A proline in a loop, lying near a helical stretch studded with lysines, is the landmark of the site discussed here. The target is a DUF2282 domain-containing protein from Hyphomicrobiales, possibly just one domain of it, and the binder is a nanobody. Every structure and binding effect below is a prediction model's best guess, with nothing measured.

Target sequence: MKLTIIASALLLATAAHSAQPYTLTAKESQIAELSATNYAKEKDATFVSCSNQCTRDDHHVACVIADKSGAKSEVQCSYKTPGCLTQ

Starting nanobody: QVQLQESGGGLVQPGGSLRLSCIASGRTSSIYFMGWFRQVPGKERTFVSGIMWKDDDTYYVNSVKGRFTISRDRAKNTVYLQMNSLKPEDTAVYYCAAGESFFSPDYWGQGTQVTVSS

Folding the sequences together gives this model.
């Protein structure tokens, strides 16, 4: 009597949502910086930087802002339509 | 050097409309971007809407999309902001801005007050 063990691979390939790096164009980087700068000003904070690469499929990149004490936080900011996701 | 002159501010009720105008003069061939920023007391100026002079691409913050429309008259070196469905939170001094750098204004107008209240 042969016992067959079926190993289930739970790896679901989401090839349509592959996290391929996307490098922002110069214009897209300026839009992301405007987004983060506008967001920082509304929070009484200052803009620090934005990533020039995105692995997300939502037209946002990670940007860094600093509060009055210099404490930094990360916010996702659009490189298409000026604005950042609220946390 | 570029000079910017705003007009069209005023007092309106919620749901009302205003049209802001900004006329640019001087060395306007150096302008790559024109747009509108707004400022409430105690806060820094924040971007509202802008237009790229070269390719006419338009940009809006999410809070004004669908309500505000930026446009231009190239012959008059004028940019317009049509503001519809105005809300009390749109109350601010609106500044016209322009510059050579993308979204980094080098020139500012004096500002025009927009007040939305019942």
């Amino acid at each position: 009597m042969k016992l067959t063990i079926i190993a289930s691979a739970l790896l679901l390939a989401t090839a349509a949502h592959s996290a391929q790096p996307y490098t922002l164009t110069a214009k897209e980087s300026q839009i992301a910086e405007l987004s983060a700068t506008n967001y920082a000003k509304e929070k009484d904070a200052t803009f620090v930087s934005c990533s020039n690469q995105c692995t997300r499929d939502d037209h946002h990149v990670a940007c860094v802002i600093a509060d009055k004490s210099g404490a930094k936080s990360e916010v996702q900011c659009s490189y298409k339509t000026p604005g950042c996701l609220t946390q | 050097q570029v000079q910017l002159q705003e007009s069209g501010g005023g007092l309106v009720q919620p749901g009302g409309s205003l049209r802001l105008s900004c006329i640019a003069s001087g060395r306007t061939s150096s302008i790559y971007f024109m747009g509108w920023f707004r400022q409430v007391p105690g806060k820094e100026r924040t971007f509202v809407s802008g237009i790229m002079w070269k390719d006419d691409d338009t940009y809006y913050v999410n809070s004004v999309k669908g309500r505000f429309t930026i446009s231009r008259d190239r012959a008059k070196n004028t940019v317009y902001l049509q503001m519809n469905s105005l809300k009390p939170e749109d109350t601010a001094v609106y500044y016209c801005a322009a510059g050579e750098s993308f979204f980094s204004p080098d020139y500012w107008g004096q500002g025009t007050q927009v007040t939305v209240s019942s």

Numbering runs sequentially along each chain, with no antibody scheme. Each round alters the incumbent, meaning the best design so far, beginning with a nanobody that the model cannot dock with confidence.

Round 1 makes E100I in CDR3, and with it the binder is predicted to hold the target less firmly. An acid becomes a branched hydrocarbon, but neither version docks reliably, so no contact explains the difference. The starting design stays.

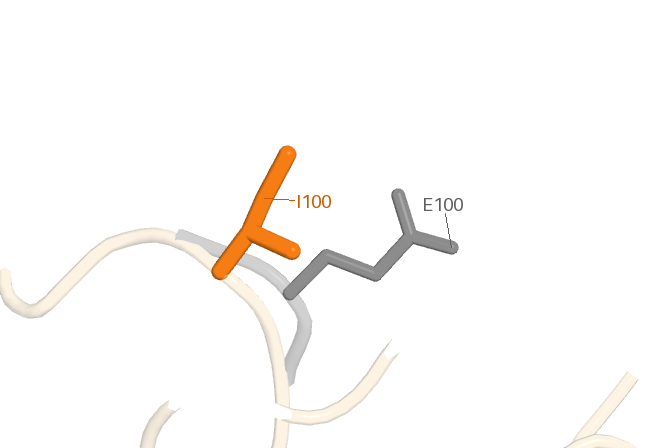
E100I, with the old side chain gray and the new one orange; target residues, blue in these close-ups, are too distant to be drawn here. These views use one predicted model apiece and draw its polar contacts as dashes; some don't hold up in repeat predictions, and the text doesn't count them.

Round 2 tries Y59D in CDR2. Think of it as a predicted downgrade to binding. An aromatic ring gives way to a short acid, the placement remains uncertain, and the substitution is dropped.

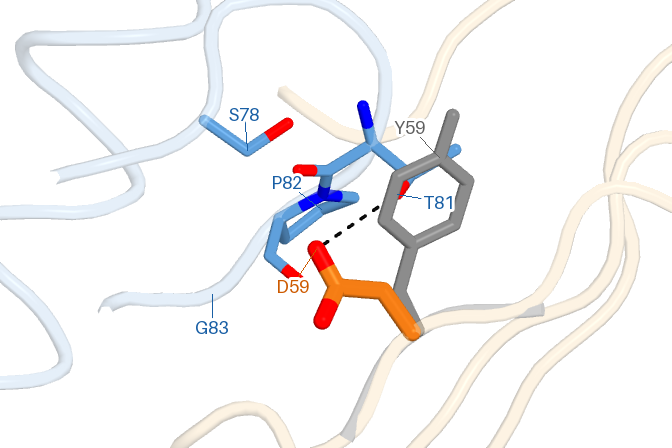
Y59D, with the old binder laid onto the new pose near target S78, T81, P82 and G83.

In round 3, the Y59R variant's modelled grip is looser than the incumbent's, so it goes too. Both charges have now fared worse than tyrosine, which may mean the ring matters, though there is no dependable pose to check.

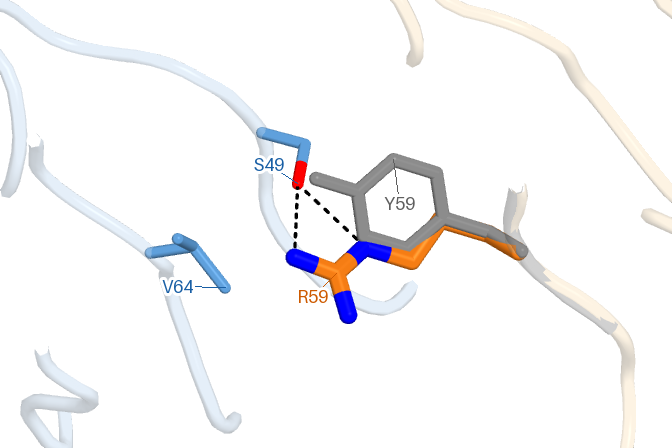
Y59R, with the old binder laid onto the new pose near target S49 and V64.

With D55Q in CDR2, round 4's binder is expected to hold on less firmly. Glutamine is longer and uncharged, but the docking is too doubtful to say which matters. The aspartate stays.

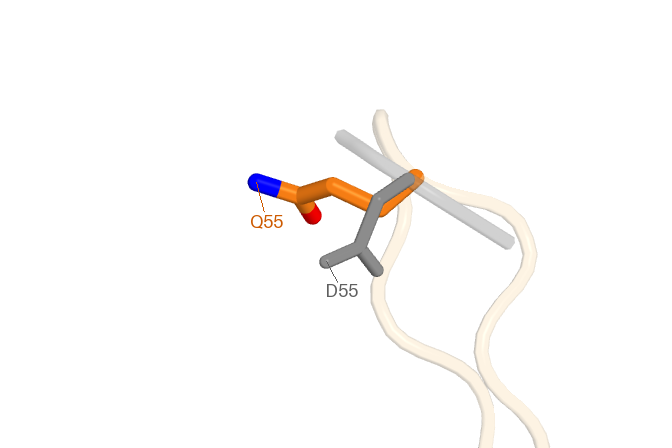
D55Q, with the old binder laid onto the new pose and no target residue in range.

Round 5 brings D57G, also in CDR2, and counts as a computed downgrade. Glycine removes a charge and loosens the backbone, again without yielding a trustworthy complex. The starting design remains the incumbent.

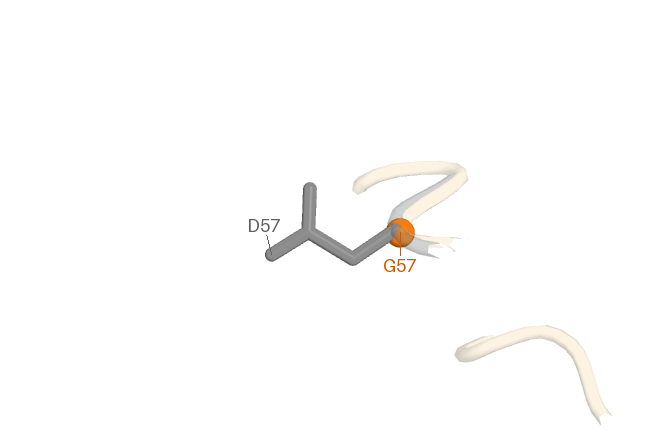
D57G, with the old binder laid onto the new pose and no target residue nearby.

Round 6 tests S101K in CDR3, and this variant's predicted grip is tighter than before. The model now settles on a pose, yet the new lysine makes no consistent contact with the target. Its effect may be indirect, perhaps through the loop's shape or charge. S101K is carried forward.

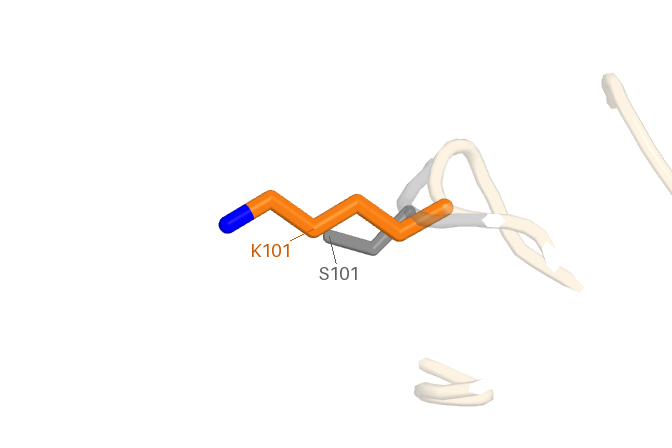
S101K, with no target residue close enough to draw.

With I31G in CDR1 and E100I in CDR3 together, round 7's binder is predicted to hold the target more firmly. Binder position 31 has no stable contact before or after, while position 100 goes from none to grazing target Q30. E100I alone lost ground in round 1, but on a different background, so neither substitution can be given the credit. Both join the incumbent.

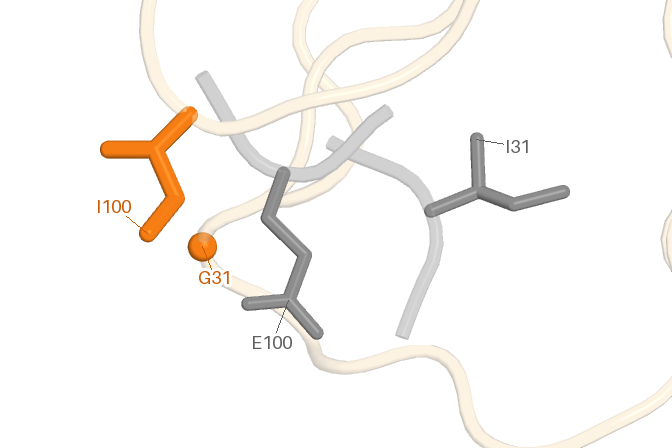
I31G and E100I, with no target residue close enough to draw.

Round 8 is F103L in CDR3: think of it as a large downgrade in predicted binding. The incumbent's F103 lies against target E33 and L34, and with leucine the model loses track of the pose. Leucine is hydrophobic too, so the trouble may be its forked shape, which fills space differently from a flat ring. It is discarded.

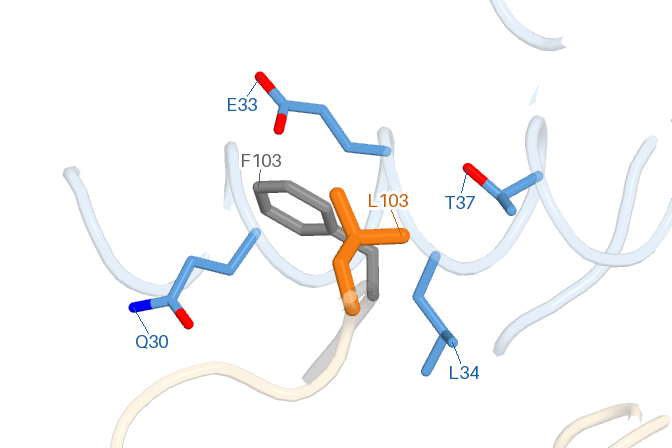
F103L beside target Q30, E33, L34 and T37.

Round 9 pairs D57E with F102T, and the variant's computed grip is looser. Binder E57 keeps the salt bridge that D57 makes with target K27. Binder F102, in CDR3, has a backbone hydrogen bond to target Q30 and rests on target I31 and L34. Threonine still hydrogen bonds to Q30 but gives up both hydrophobic contacts, and neighbouring binder F103 comes off target E33. Lost packing is the likelier cause, though the pair is not tested separately. Neither is kept.

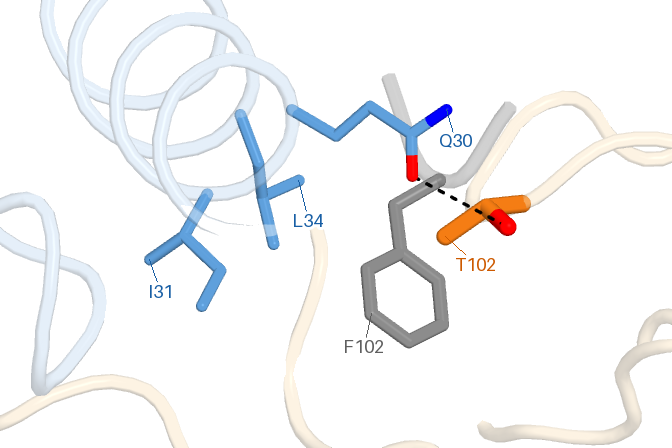
F102T beside target Q30, I31 and L34.

With D55L in round 10, the binder is predicted to hold the target far less firmly. The incumbent's D55 forms a second salt bridge with target K27. Leucine has a similar outline but nothing to offer a positive charge, and the pose becomes unreliable. D55 stays.

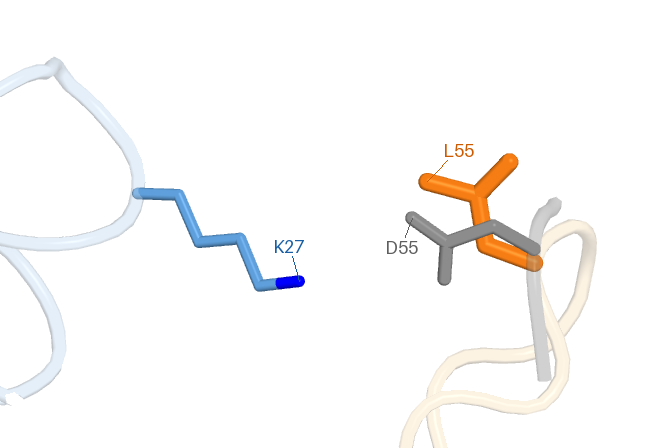
D55L beside target K27.

Round 11's Y59F comes out as a modelled downgrade. Binder Y59 sits against target I31 and P82, a natural arrangement, since aromatic faces pack well on proline. Phenylalanine preserves both contacts and adds packing on target K27, so the contacts do not explain the loss. The missing hydroxyl may simply suit the surroundings of a lysine. Tyrosine is retained.

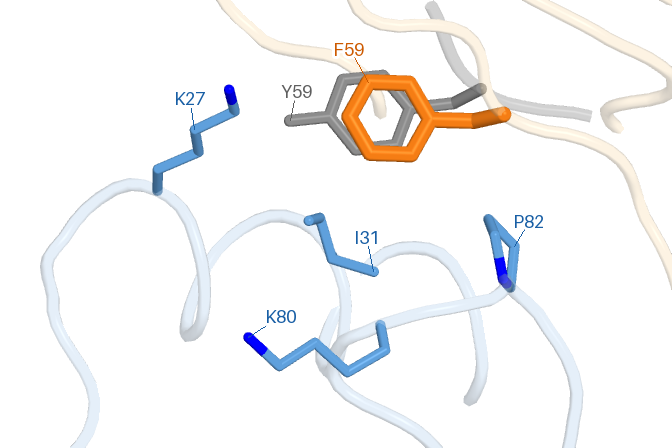
Y59F among target K27, I31, K80 and P82.

Round 12 returns to Y59D on the current incumbent, and the variant's predicted grip is much looser. This time the ring has known partners, target I31 and P82, and a short, charged aspartate is a poor cover for those nonpolar surfaces. No reliable pose survives, and the incumbent stands.

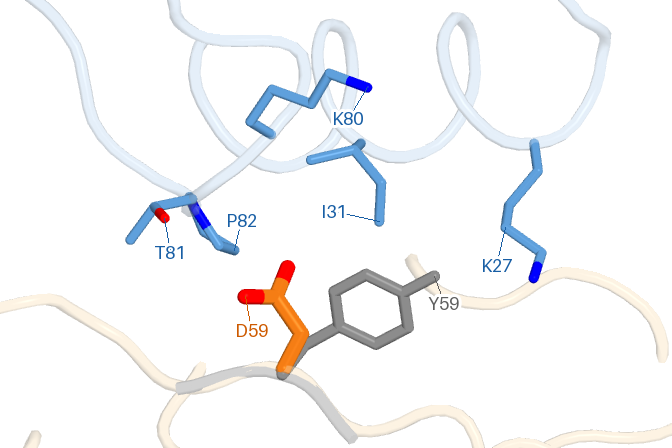
Y59D laid onto the earlier design's pose, near target K27, I31, K80, T81 and P82.

With I100G in round 13, the binder is expected to hold the target less firmly. Either residue only brushes target Q30, but with glycine, binder F102 loses its packing on target I31. That suggests the isoleucine helps by steadying CDR3, which glycine would leave more flexible. I100 stays.

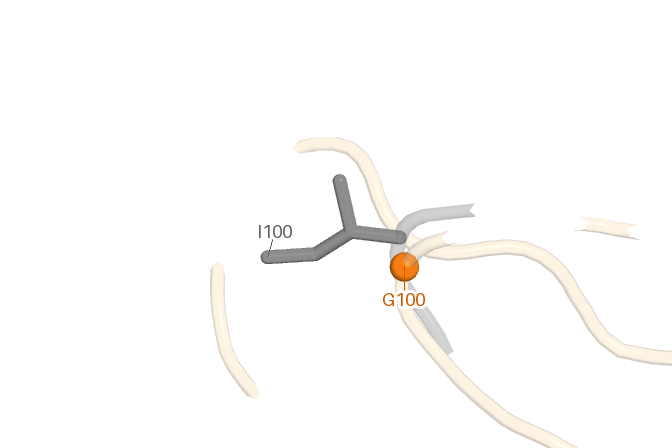
I100G, with no target residue close enough to draw.

Round 14 tries D55S, a large downgrade by the model's reckoning. The salt bridge to target K27 dwindles to a glancing touch. Serine is polar, but it is short and neutral. Glutamine, leucine and serine have all done worse than aspartate here, which points to the negative charge as the useful feature. The incumbent is unchanged.

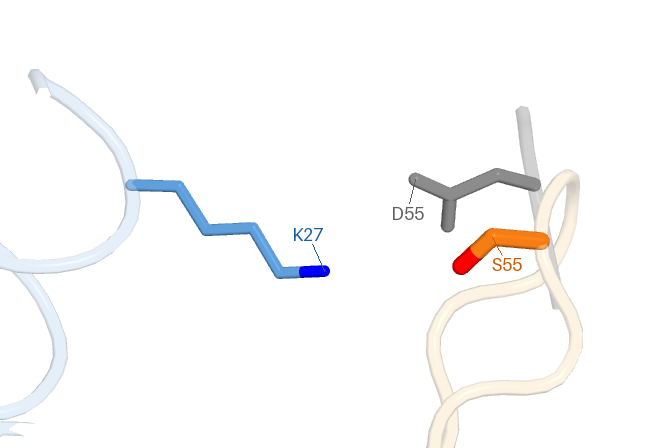
D55S beside target K27.

In round 15, the Y59S variant's computed grip is far looser. Serine offers a hydroxyl without the ring that reaches target I31 and P82, and the docking turns uncertain. Since Y59F costs less, the ring appears to be the more valuable part of tyrosine. Serine is rejected.

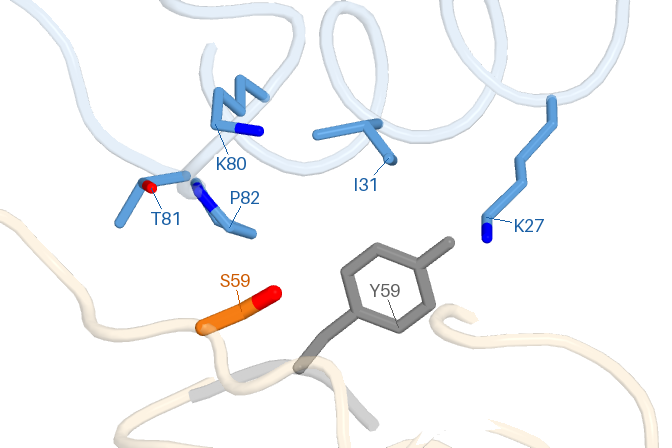
Y59S near target K27, I31, K80, T81 and P82.

With K101R in round 16, the binder is predicted to hold on much less firmly. The incumbent's K101 only skims target Q30, yet arginine leaves no credible pose, a bigger effect than that contact can explain. Positive charge alone is apparently not enough, and the lysine stays.

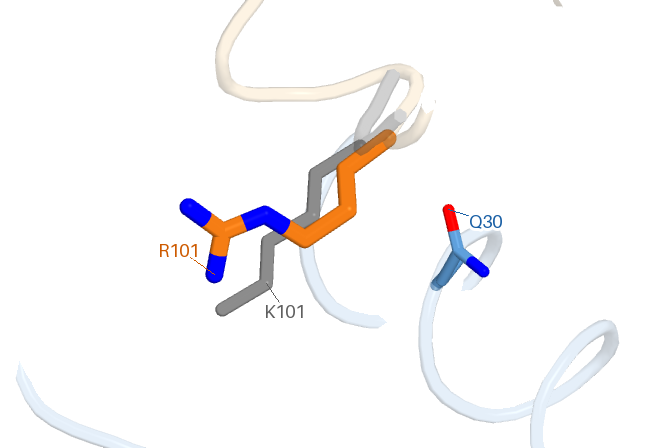
K101R beside target Q30.

Round 17 makes F103A. Think of this one as a large upgrade to predicted binding. Despite being much smaller, alanine keeps the contacts with target E33 and L34 and adds target T37, while binder F102 gains packing on target Q30. A plausible reading is that a methyl group lets CDR3 settle closer to the helix. The spot would then be a tight one, tolerating a flat ring and accommodating leucine's branch badly. F103A is carried forward.

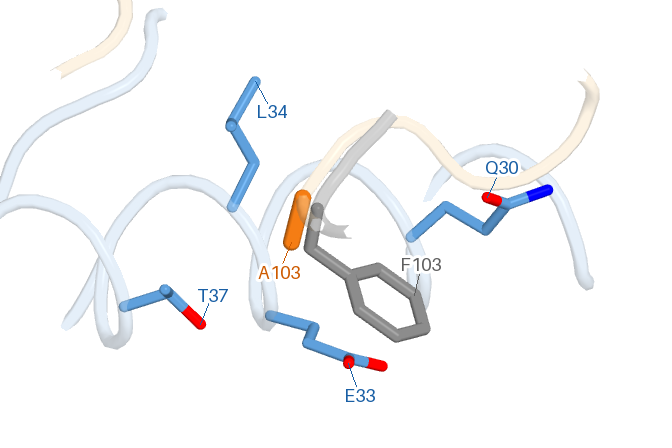
F103A beside target Q30, E33, L34 and T37.

Round 18 tests F102E, and the variant's modelled grip is far looser than the new incumbent's. Binder F102 packs against target Q30, I31 and L34 and hydrogen bonds to Q30 through its backbone. Glutamate would put a charge on that largely greasy patch, and the model can no longer place the binder with confidence. As with threonine, losing the ring seems costly, so F102 stays.

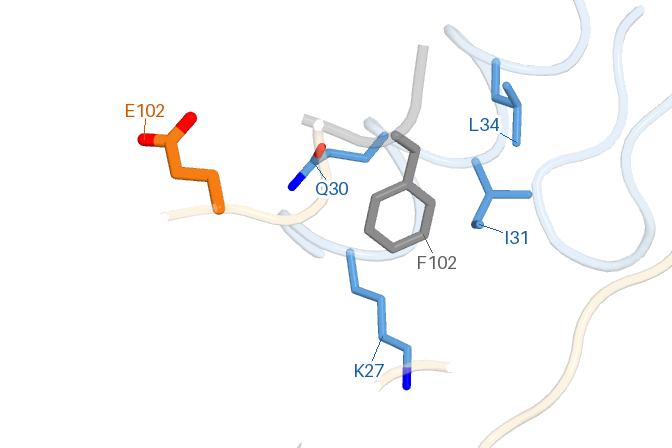
F102E laid onto the earlier design's pose, near target K27, Q30, I31 and L34.

With D57N and Y59R together, round 19's binder is predicted to hold the target far less firmly. In the incumbent, D57 forms a salt bridge with target K27, and Y59 now hydrogen bonds to that lysine as well as covering target I31 and P82. The substitutions remove an acid and a ring while adding positive charge near a lysine, and the pose becomes doubtful. Either or both could be responsible, and neither is kept.

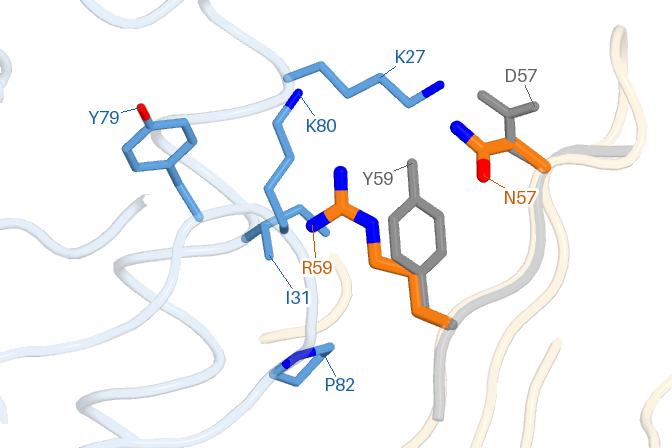
D57N and Y59R laid onto the earlier design's pose, near target K27, I31, Y79, K80 and P82.

The best design overall is the one from round 17, carrying I31G, E100I, S101K and F103A. It has a confidently modelled interface and is predicted to bind far better than the start.

Final nanobody: QVQLQESGGGLVQPGGSLRLSCIASGRTSSGYFMGWFRQVPGKERTFVSGIMWKDDDTYYVNSVKGRFTISRDRAKNTVYLQMNSLKPEDTAVYYCAAGIKFASPDYWGQGTQVTVSS

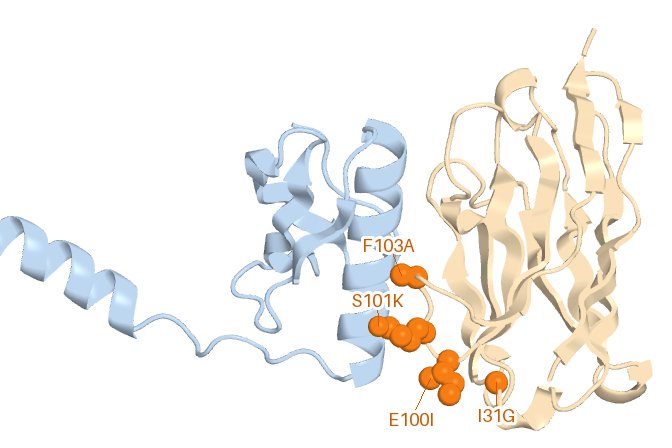
The final complex, with the target pale blue, the binder pale orange and the side chains that differ from the start as orange spheres.

So what does this target want? Around target K27, the predictions favor acids at binder positions 55 and 57, with the clearer evidence at 55. They favor tyrosine at binder 59, its ring on target I31 and P82 and a hydrogen bond to K27. Along the helix, they favor phenylalanine at binder 102 over target Q30, I31 and L34, followed by a small alanine at 103 against target E33, L34 and T37. Binder I100 and K101 make little contact but look worth keeping.

The framework supplies the rest of the modelled interface, although no round tests it. Binder K43 forms a salt bridge with target D44, and binder E44, R45 and T46 gather around target K41. Binder T46 and F47 meet target N38, and F47 also packs on target L34 and P82.

The predictions argue against neutral residues at binder 55, small or charged replacements for the rings at 59 and 102, glycine at 100, arginine at 101 and leucine at 103.